A binder for this site has to cover oily side chains that lie close to acidic ones. The target, a bacterial carrier domain-containing protein, offers leucines and phenylalanines on its helices and loops, bordered by glutamate and aspartate. Burying the first kind is favorable, while burying the second is costly unless a partner replaces the lost water.

The target sequence is: MNDLRQKITVQFHETLDATDSKLLVDELKDDTVLLDSGLDSLGFAILVARLEEELEFDPFVEMEDAVYPVTFGDFIAIYERREAQE

The starting binder, a nanobody, is: QVQLVESGGGLVQAGGSLRLSCAASGSFDAVLANGWYRQAPGKERELVAAIFVNGRTKYADSVKGRFTISRDNAKNTVYLQMNSLKPEDTAVYYCNFRVIFFGDGPIGFKAYWGKGTPVTVSS

Numbering runs sequentially along each chain, without an antibody scheme. All structures and effects on binding here are computational predictions, not measurements.

At the start, the binder's CDR3 loop lays I100, F102, I107 and F109 across the hydrophobic surface around target F44. CDR1 and CDR2 cover the helix bearing target A45 and A49, while binder R56, K58 and R98 meet acidic side chains. Each mutant is compared with its parent, the best design so far.

We begin with R to H at position 56 in CDR2, plus R to K at 98 and A to T at 111 in CDR3. The interaction is predicted to lose strength against the parent. Binder R56 forms salt bridges with target E52 and E53 and a hydrogen bond to the A49 backbone; histidine, shorter and mostly neutral, merely rests against E53. That may outweigh K98 keeping the bridge to target D58 and T111 bonding to the target F60 backbone.

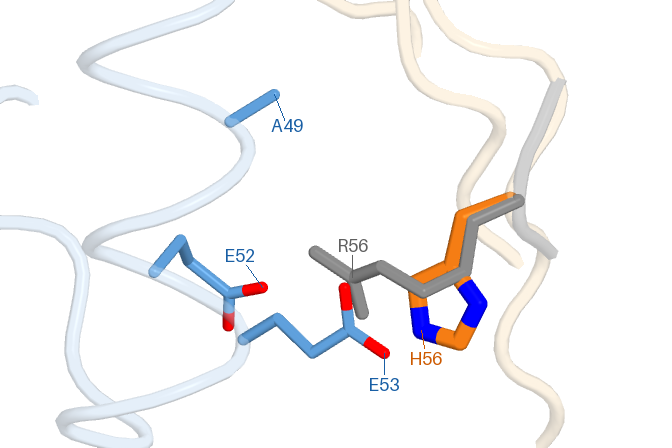
R to H at position 56 near target A49, E52 and E53, with the old side chain gray, the new one orange and target residues blue. Only one of the repeated predictions is pictured each time, with dashes for its possible hydrogen bonds; the text follows the consensus of the predictions, so the two can differ.

Next come G to R at position 105, I to V at 107 and K to A at 110, all in CDR3. This mutant is expected to bind more strongly than the parent. The smaller V107 keeps target L34 and F44 and adds L35, while binder F102 gains target L39 and F109 trades packing on target V67 for F44. R105 only grazes target L35, and A110 still meets target A66. The loop may simply seat better, though no single substitution can claim the credit. All three are carried forward.

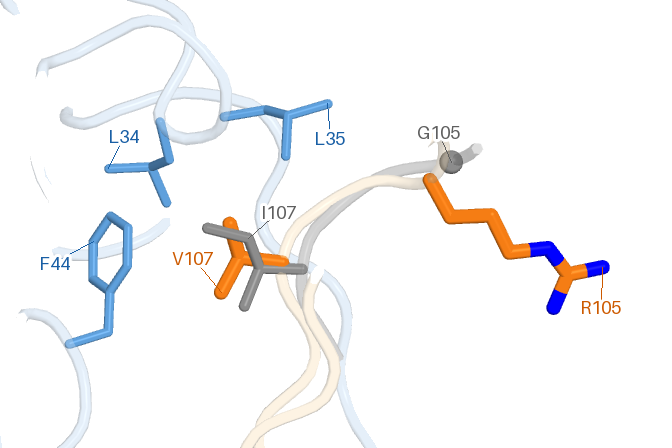
I to V at position 107 and G to R at 105, with target L34, L35 and F44.

Consider N to Q at position 34 in CDR1, R to K at 56 and I to V at 100. The computed verdict is probably no real difference in affinity, so the parent stays. Position 34 makes no lasting contact either way. K56 preserves the salt bridge to target E53 but loses the backbone bond, and V100 lets go of target F44. A new backbone hydrogen bond between binder D29 and target S41 may compensate.

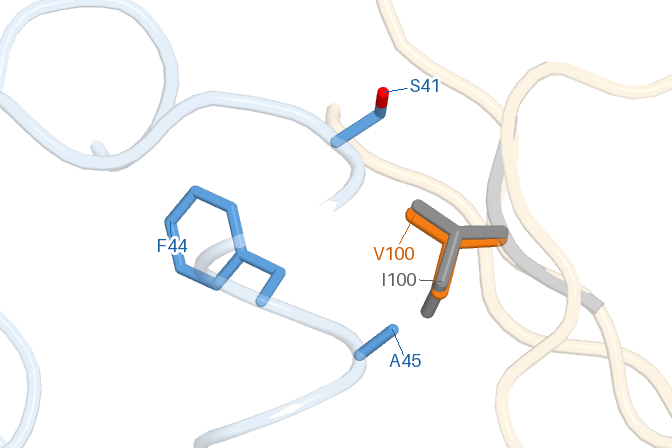
I to V at position 100, with target S41, F44 and A45.

Now take V to I at position 53 in CDR2, F to Y at 102 and A to I at 111. The modelled interaction weakens greatly. Locally, things look good: I53 adds target L42, Y102 adds a hydrogen bond to the target L39 backbone, and I111 keeps target V61. Yet binder A30 leaves target S41 and V107 leaves target L34, so the added bulk may displace its neighbors.

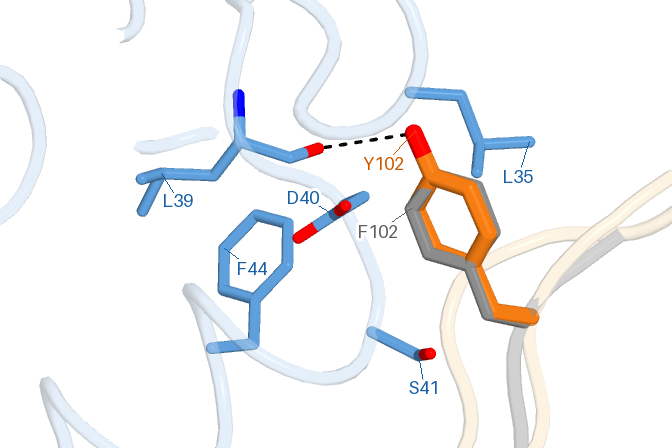
F to Y at position 102, with target L35, L39, D40, S41 and F44.

Another mutant combines R to K at position 56, I to V at 100 and G to K at 108 in CDR3. Its predicted binding is much weaker than the parent's. K108 reaches target A66 and Y68, where glycine hardly touches anything, but V100 and V107 both lose target F44, and K56 pairs with target E52 instead of E53. Since the first two substitutions are tolerated alongside Q34, suspicion falls on position 108, where glycine may permit a backbone shape the loop needs.

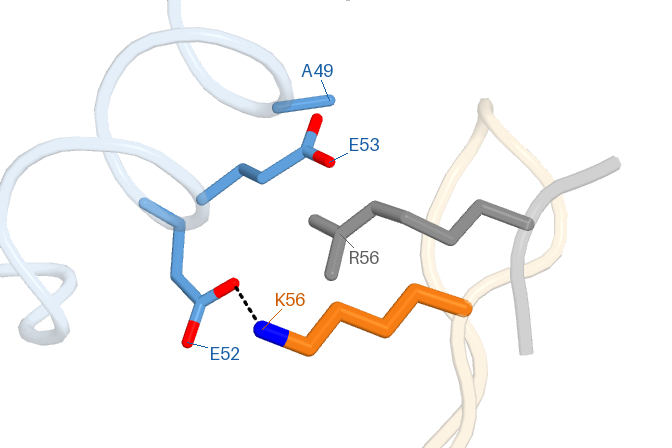
R to K at position 56, with target A49, E52 and E53.

For L to I at position 32 in CDR1, R to L at 105 and F to W at 109, the prediction is a probable loss in affinity. I32 and L105 reproduce the old contacts. W109 retains the hydrophobic pocket and the backbone bond to target V67, and adds target L34. Binder R56 loses its bond to target A49, but the contacts offer no clear explanation.

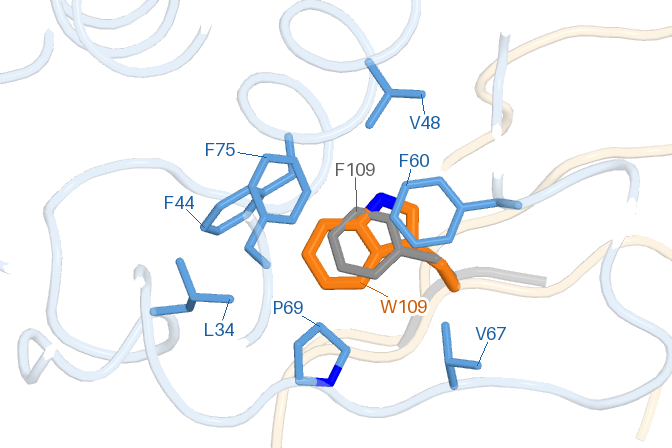
F to W at position 109, with target L34, F44, V48, F60, V67, P69 and F75.

We turn to F to D at position 52 in CDR2, with D to V at 104 and P to L at 106 in CDR3. The interaction loses strength in the prediction. Binder F52 lies against target A49 and E52; aspartate keeps only A49 and brings negative charge toward an acidic patch, a plausible penalty. L106 gives up target V70, V104 just brushes target L35, and binder R98 exchanges its salt bridge to target D58 for backbone hydrogen bonds.

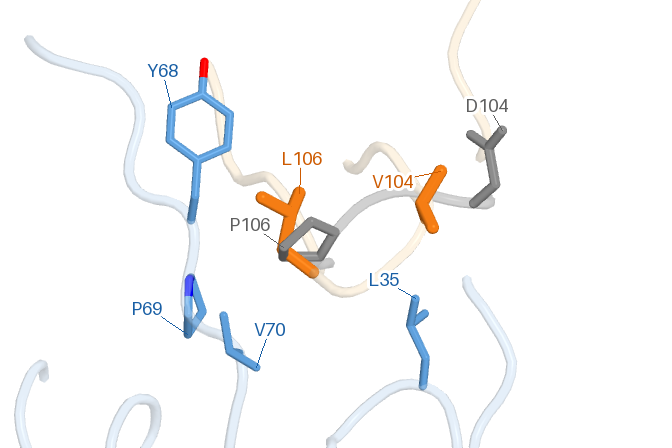
P to L at position 106 and D to V at 104, with target L35, Y68, P69 and V70.

Within CDR3, take I to L at position 100, F to L at 102 and G to S at 103. Much weaker binding is expected. L100 drops target A45, S103 finds no stable partner, and L102 keeps only S41 of the phenylalanine's broad footprint on target L35, L39, D40, S41 and F44. Binder F109 also leaves target F44, suggesting that the combination loosens the hydrophobic center.

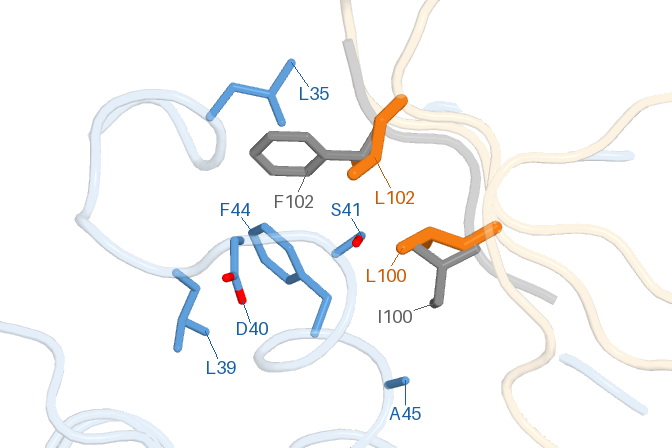
F to L at position 102 and I to L at 100, with target L35, L39, D40, S41, F44 and A45.

The following mutant has A to Y at position 30 in CDR1, F to V at 102 and A to W at 110. The forecast is a large loss in affinity. No reliable bound arrangement emerges, so there are no new contacts to read. The parent's alanines sit against target S41 and A66, where large rings may not fit.

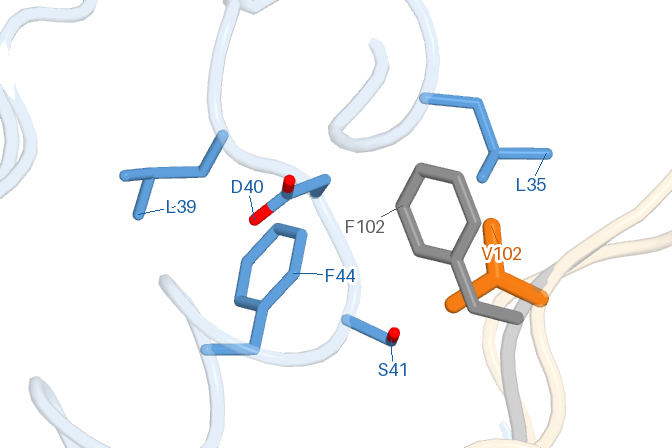
F to V at position 102, with target L35, L39, D40, S41 and F44.

With F to W at position 52, F to W at 102 and A to V at 110, the computed interaction is weaker than the parent's. W52 adds target V61 and a hydrogen bond to target D58, while W102 and V110 keep their predecessors' partners. However, binder R98 loses its salt bridge to target D58, R56 its backbone bond, and V107 its contact with target L34. The larger side chains may gain contacts at the expense of existing ones.

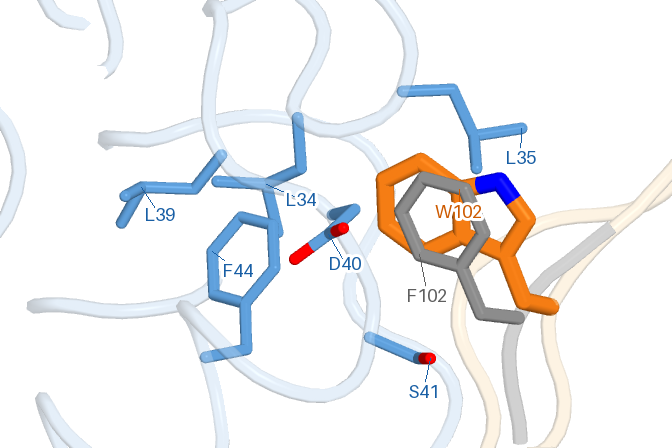
F to W at position 102, with target L34, L35, L39, D40, S41 and F44.

Now consider D to W at position 29 in CDR1, V to E at 53 and V to L at 107. This mutant is predicted to bind far more weakly, and it cannot be placed on the target with confidence. One possible cause is a charge at position 53, where valine covers the nonpolar target A45 and I46. Changing the shape of residue 107 beside target F44 could also matter.

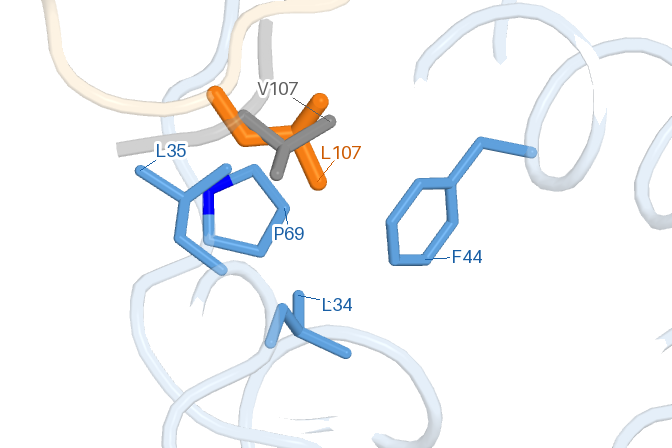
V to L at position 107, with target L34, L35, F44 and P69.

For A to I at position 30, I to T at 100 and G to Y at 108, the computed affinity falls sharply. I30 still meets target S41, but the smaller, polar T100 abandons target F44 and A45. Y108 reaches target A66 and Y68 while binder P106 and V107 lose contacts. Both the polar residue and the loss of glycine are plausible causes.

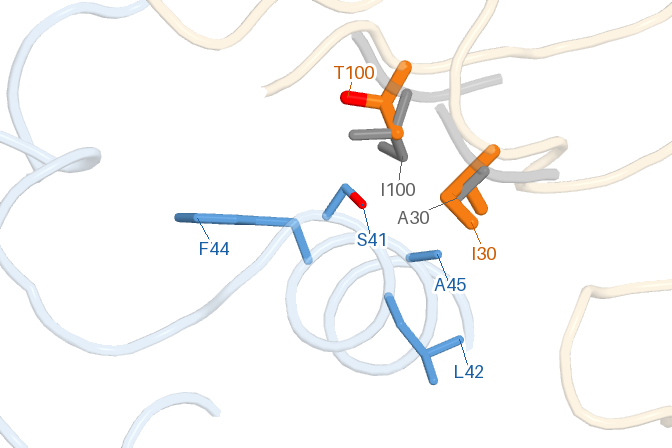
A to I at position 30 and I to T at 100, with target S41, L42, F44 and A45.

Next, R to K at position 56 and I to V at 100 accompany F to L at 102. The modelled interaction loses a great deal of strength. Most contacts survive, although K56 lacks the backbone bond, L102 misses target L39 and V107 leaves target L35. These changes hardly explain the size of the drop; comparison with the Q34 mutant suggests that leucine is costly in this setting.

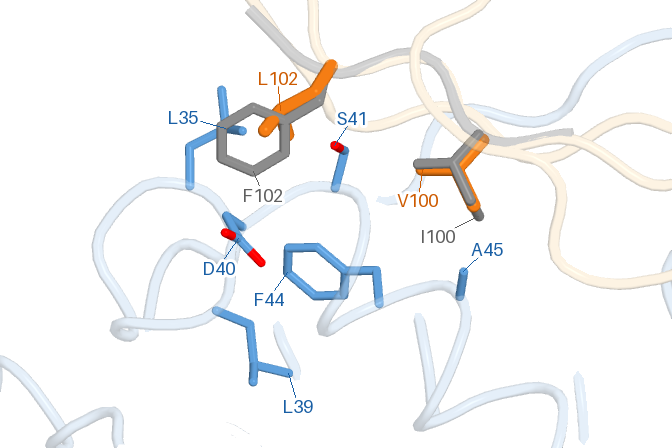
F to L at position 102 and I to V at 100, with target L35, L39, D40, S41, F44 and A45.

Combine N to Q at position 34 with F to N at 101 and F to L at 102, and the expected binding is far below the parent's. Q34 stays clear of the target, N101 loses a faint contact with target Y68, and L102 holds only target L35 and S41. Binder I100 also slips off target F44. Removing adjacent aromatic rings may leave the loop poorly supported.

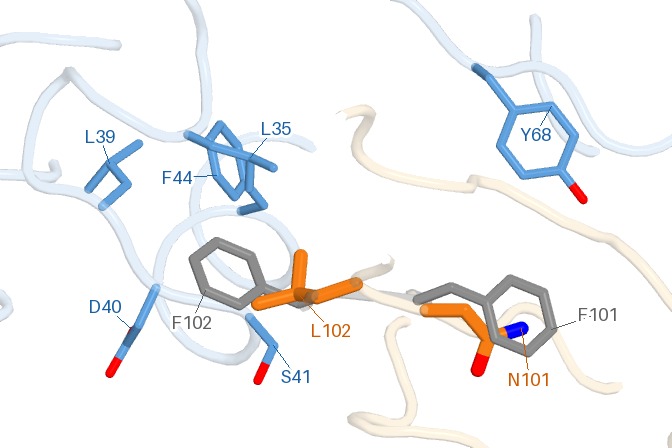
F to L at position 102 and F to N at 101, with target L35, L39, D40, S41, F44 and Y68.

Take D to T at position 29, F to L at 102 and V to I at 107. The prediction is a steep drop in affinity. T29, like aspartate, only skims target S41. L102 leaves target L39, D40 and F44, I107 loses target L34, and binder F109 loses target F44 and V48. Restoring isoleucine may partly undo the seating seen with valine.

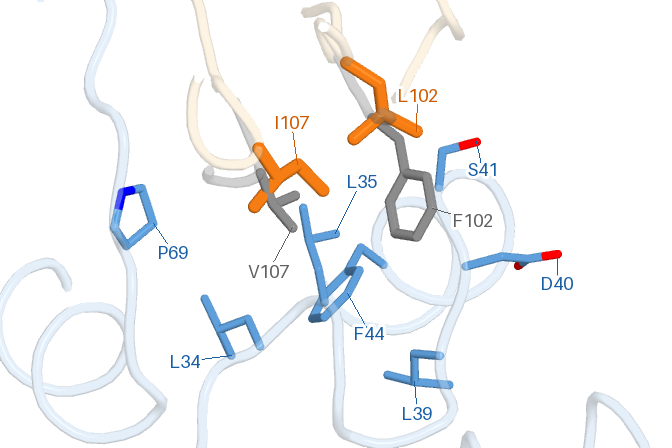
V to I at position 107 and F to L at 102, with target L34, L35, L39, D40, S41, F44 and P69.

In CDR3 again, we have R to F at position 105, F to Y at 109 and A to L at 111. The predicted interaction is greatly weakened, with no trustworthy structure for the complex. A hydroxyl at 109 may be hard to bury among target F44, F60 and F75, and leucine may crowd target V61, but neither idea can be checked against contacts.

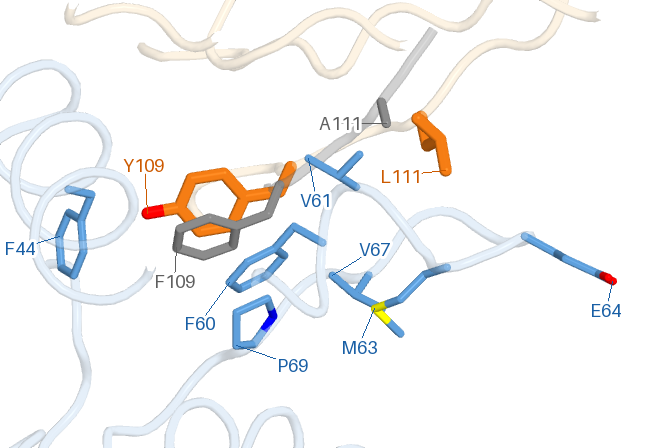
F to Y at position 109 and A to L at 111, with target F44, F60, V61, M63, E64, V67 and P69.

Another combination is N to L at position 54 in CDR2, F to L at 102 and P to G at 106. This mutant is expected to bind more strongly than the parent. L54 reaches target I46, a hydrophobic contact that asparagine never establishes, and binder D29 gains a backbone hydrogen bond with target S41. Meanwhile, L102 touches only S41 and G106 largely withdraws from target Y68 and V70. The broad footprint of F102 is therefore dispensable here, perhaps because L54 compensates or glycine lets the loop relax. All three substitutions pass into the new parent.

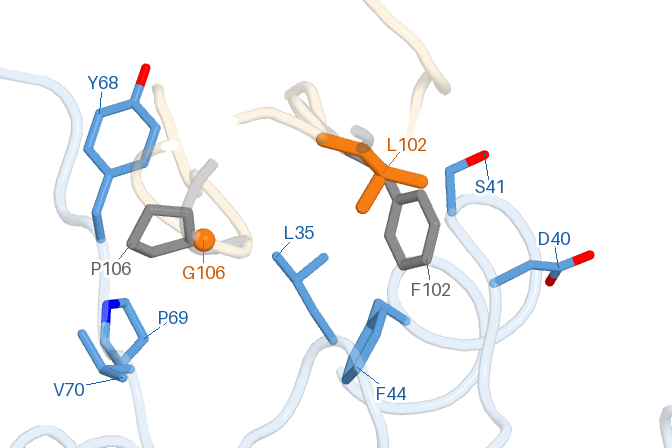
F to L at position 102 and P to G at 106, with target L35, D40, S41, F44, Y68, P69 and V70.

On this parent, we make R to K at position 56, V to I at 99 in CDR3 and G to M at 108. The computed verdict is probably a loss in affinity. K56 switches from target E53 to E52, position 99 remains out of contact, and M108 reaches target A66 and Y68. Binder R98 loses its salt bridges to target E52 and D58, possibly because replacing glycine shifts the loop.

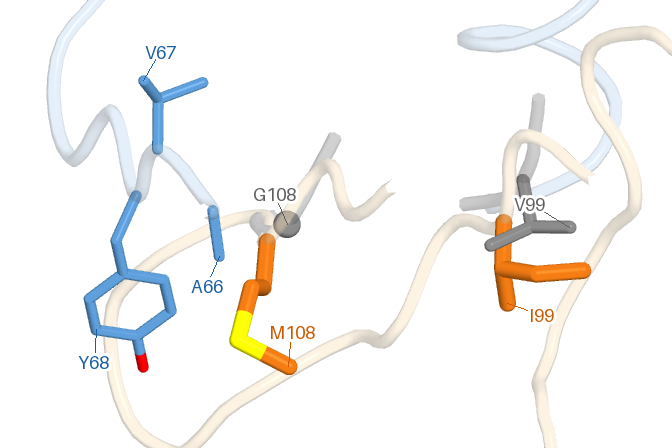
G to M at position 108 and V to I at 99, with target A66, V67 and Y68.

The best design overall is thus the mutant that introduces L54, L102 and G106 while inheriting R105, V107 and A110. It has a confidently modelled interface and is predicted to bind far better than the start.

Its sequence is: QVQLVESGGGLVQAGGSLRLSCAASGSFDAVLANGWYRQAPGKERELVAAIFVLGRTKYADSVKGRFTISRDNAKNTVYLQMNSLKPEDTAVYYCNFRVIFLGDRGVGFAAYWGKGTPVTVSS

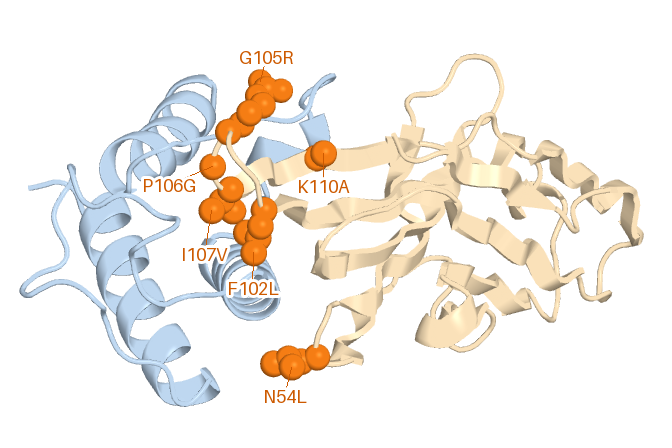
The final complex, with the target pale blue, the binder pale orange and side chains that differ from the start as orange spheres.

For this target, the predictions favor a closely fitted hydrophobic center: binder I100, V107 and F109 around target F44, with F109 also pairing its backbone with target V67. They favor nonpolar residues at binder positions 32, 52, 53 and 54 along the helix bearing target A45, I46 and A49, and positive side chains at 56 and 98 facing target E52, E53 and D58. Position 102 depends on context, with leucine succeeding only alongside L54 and G106.

The predictions also favor keeping glycine at binder position 108 and alanine at 30, 110 and 111. Acidic residues at 52 or 53, polar groups in the hydrophobic center and larger aromatic replacements appear only in mutants that fare worse. Because substitutions always arrive together, these preferences are inferences, but they suggest judging each new contact by what it costs the rest of the interface.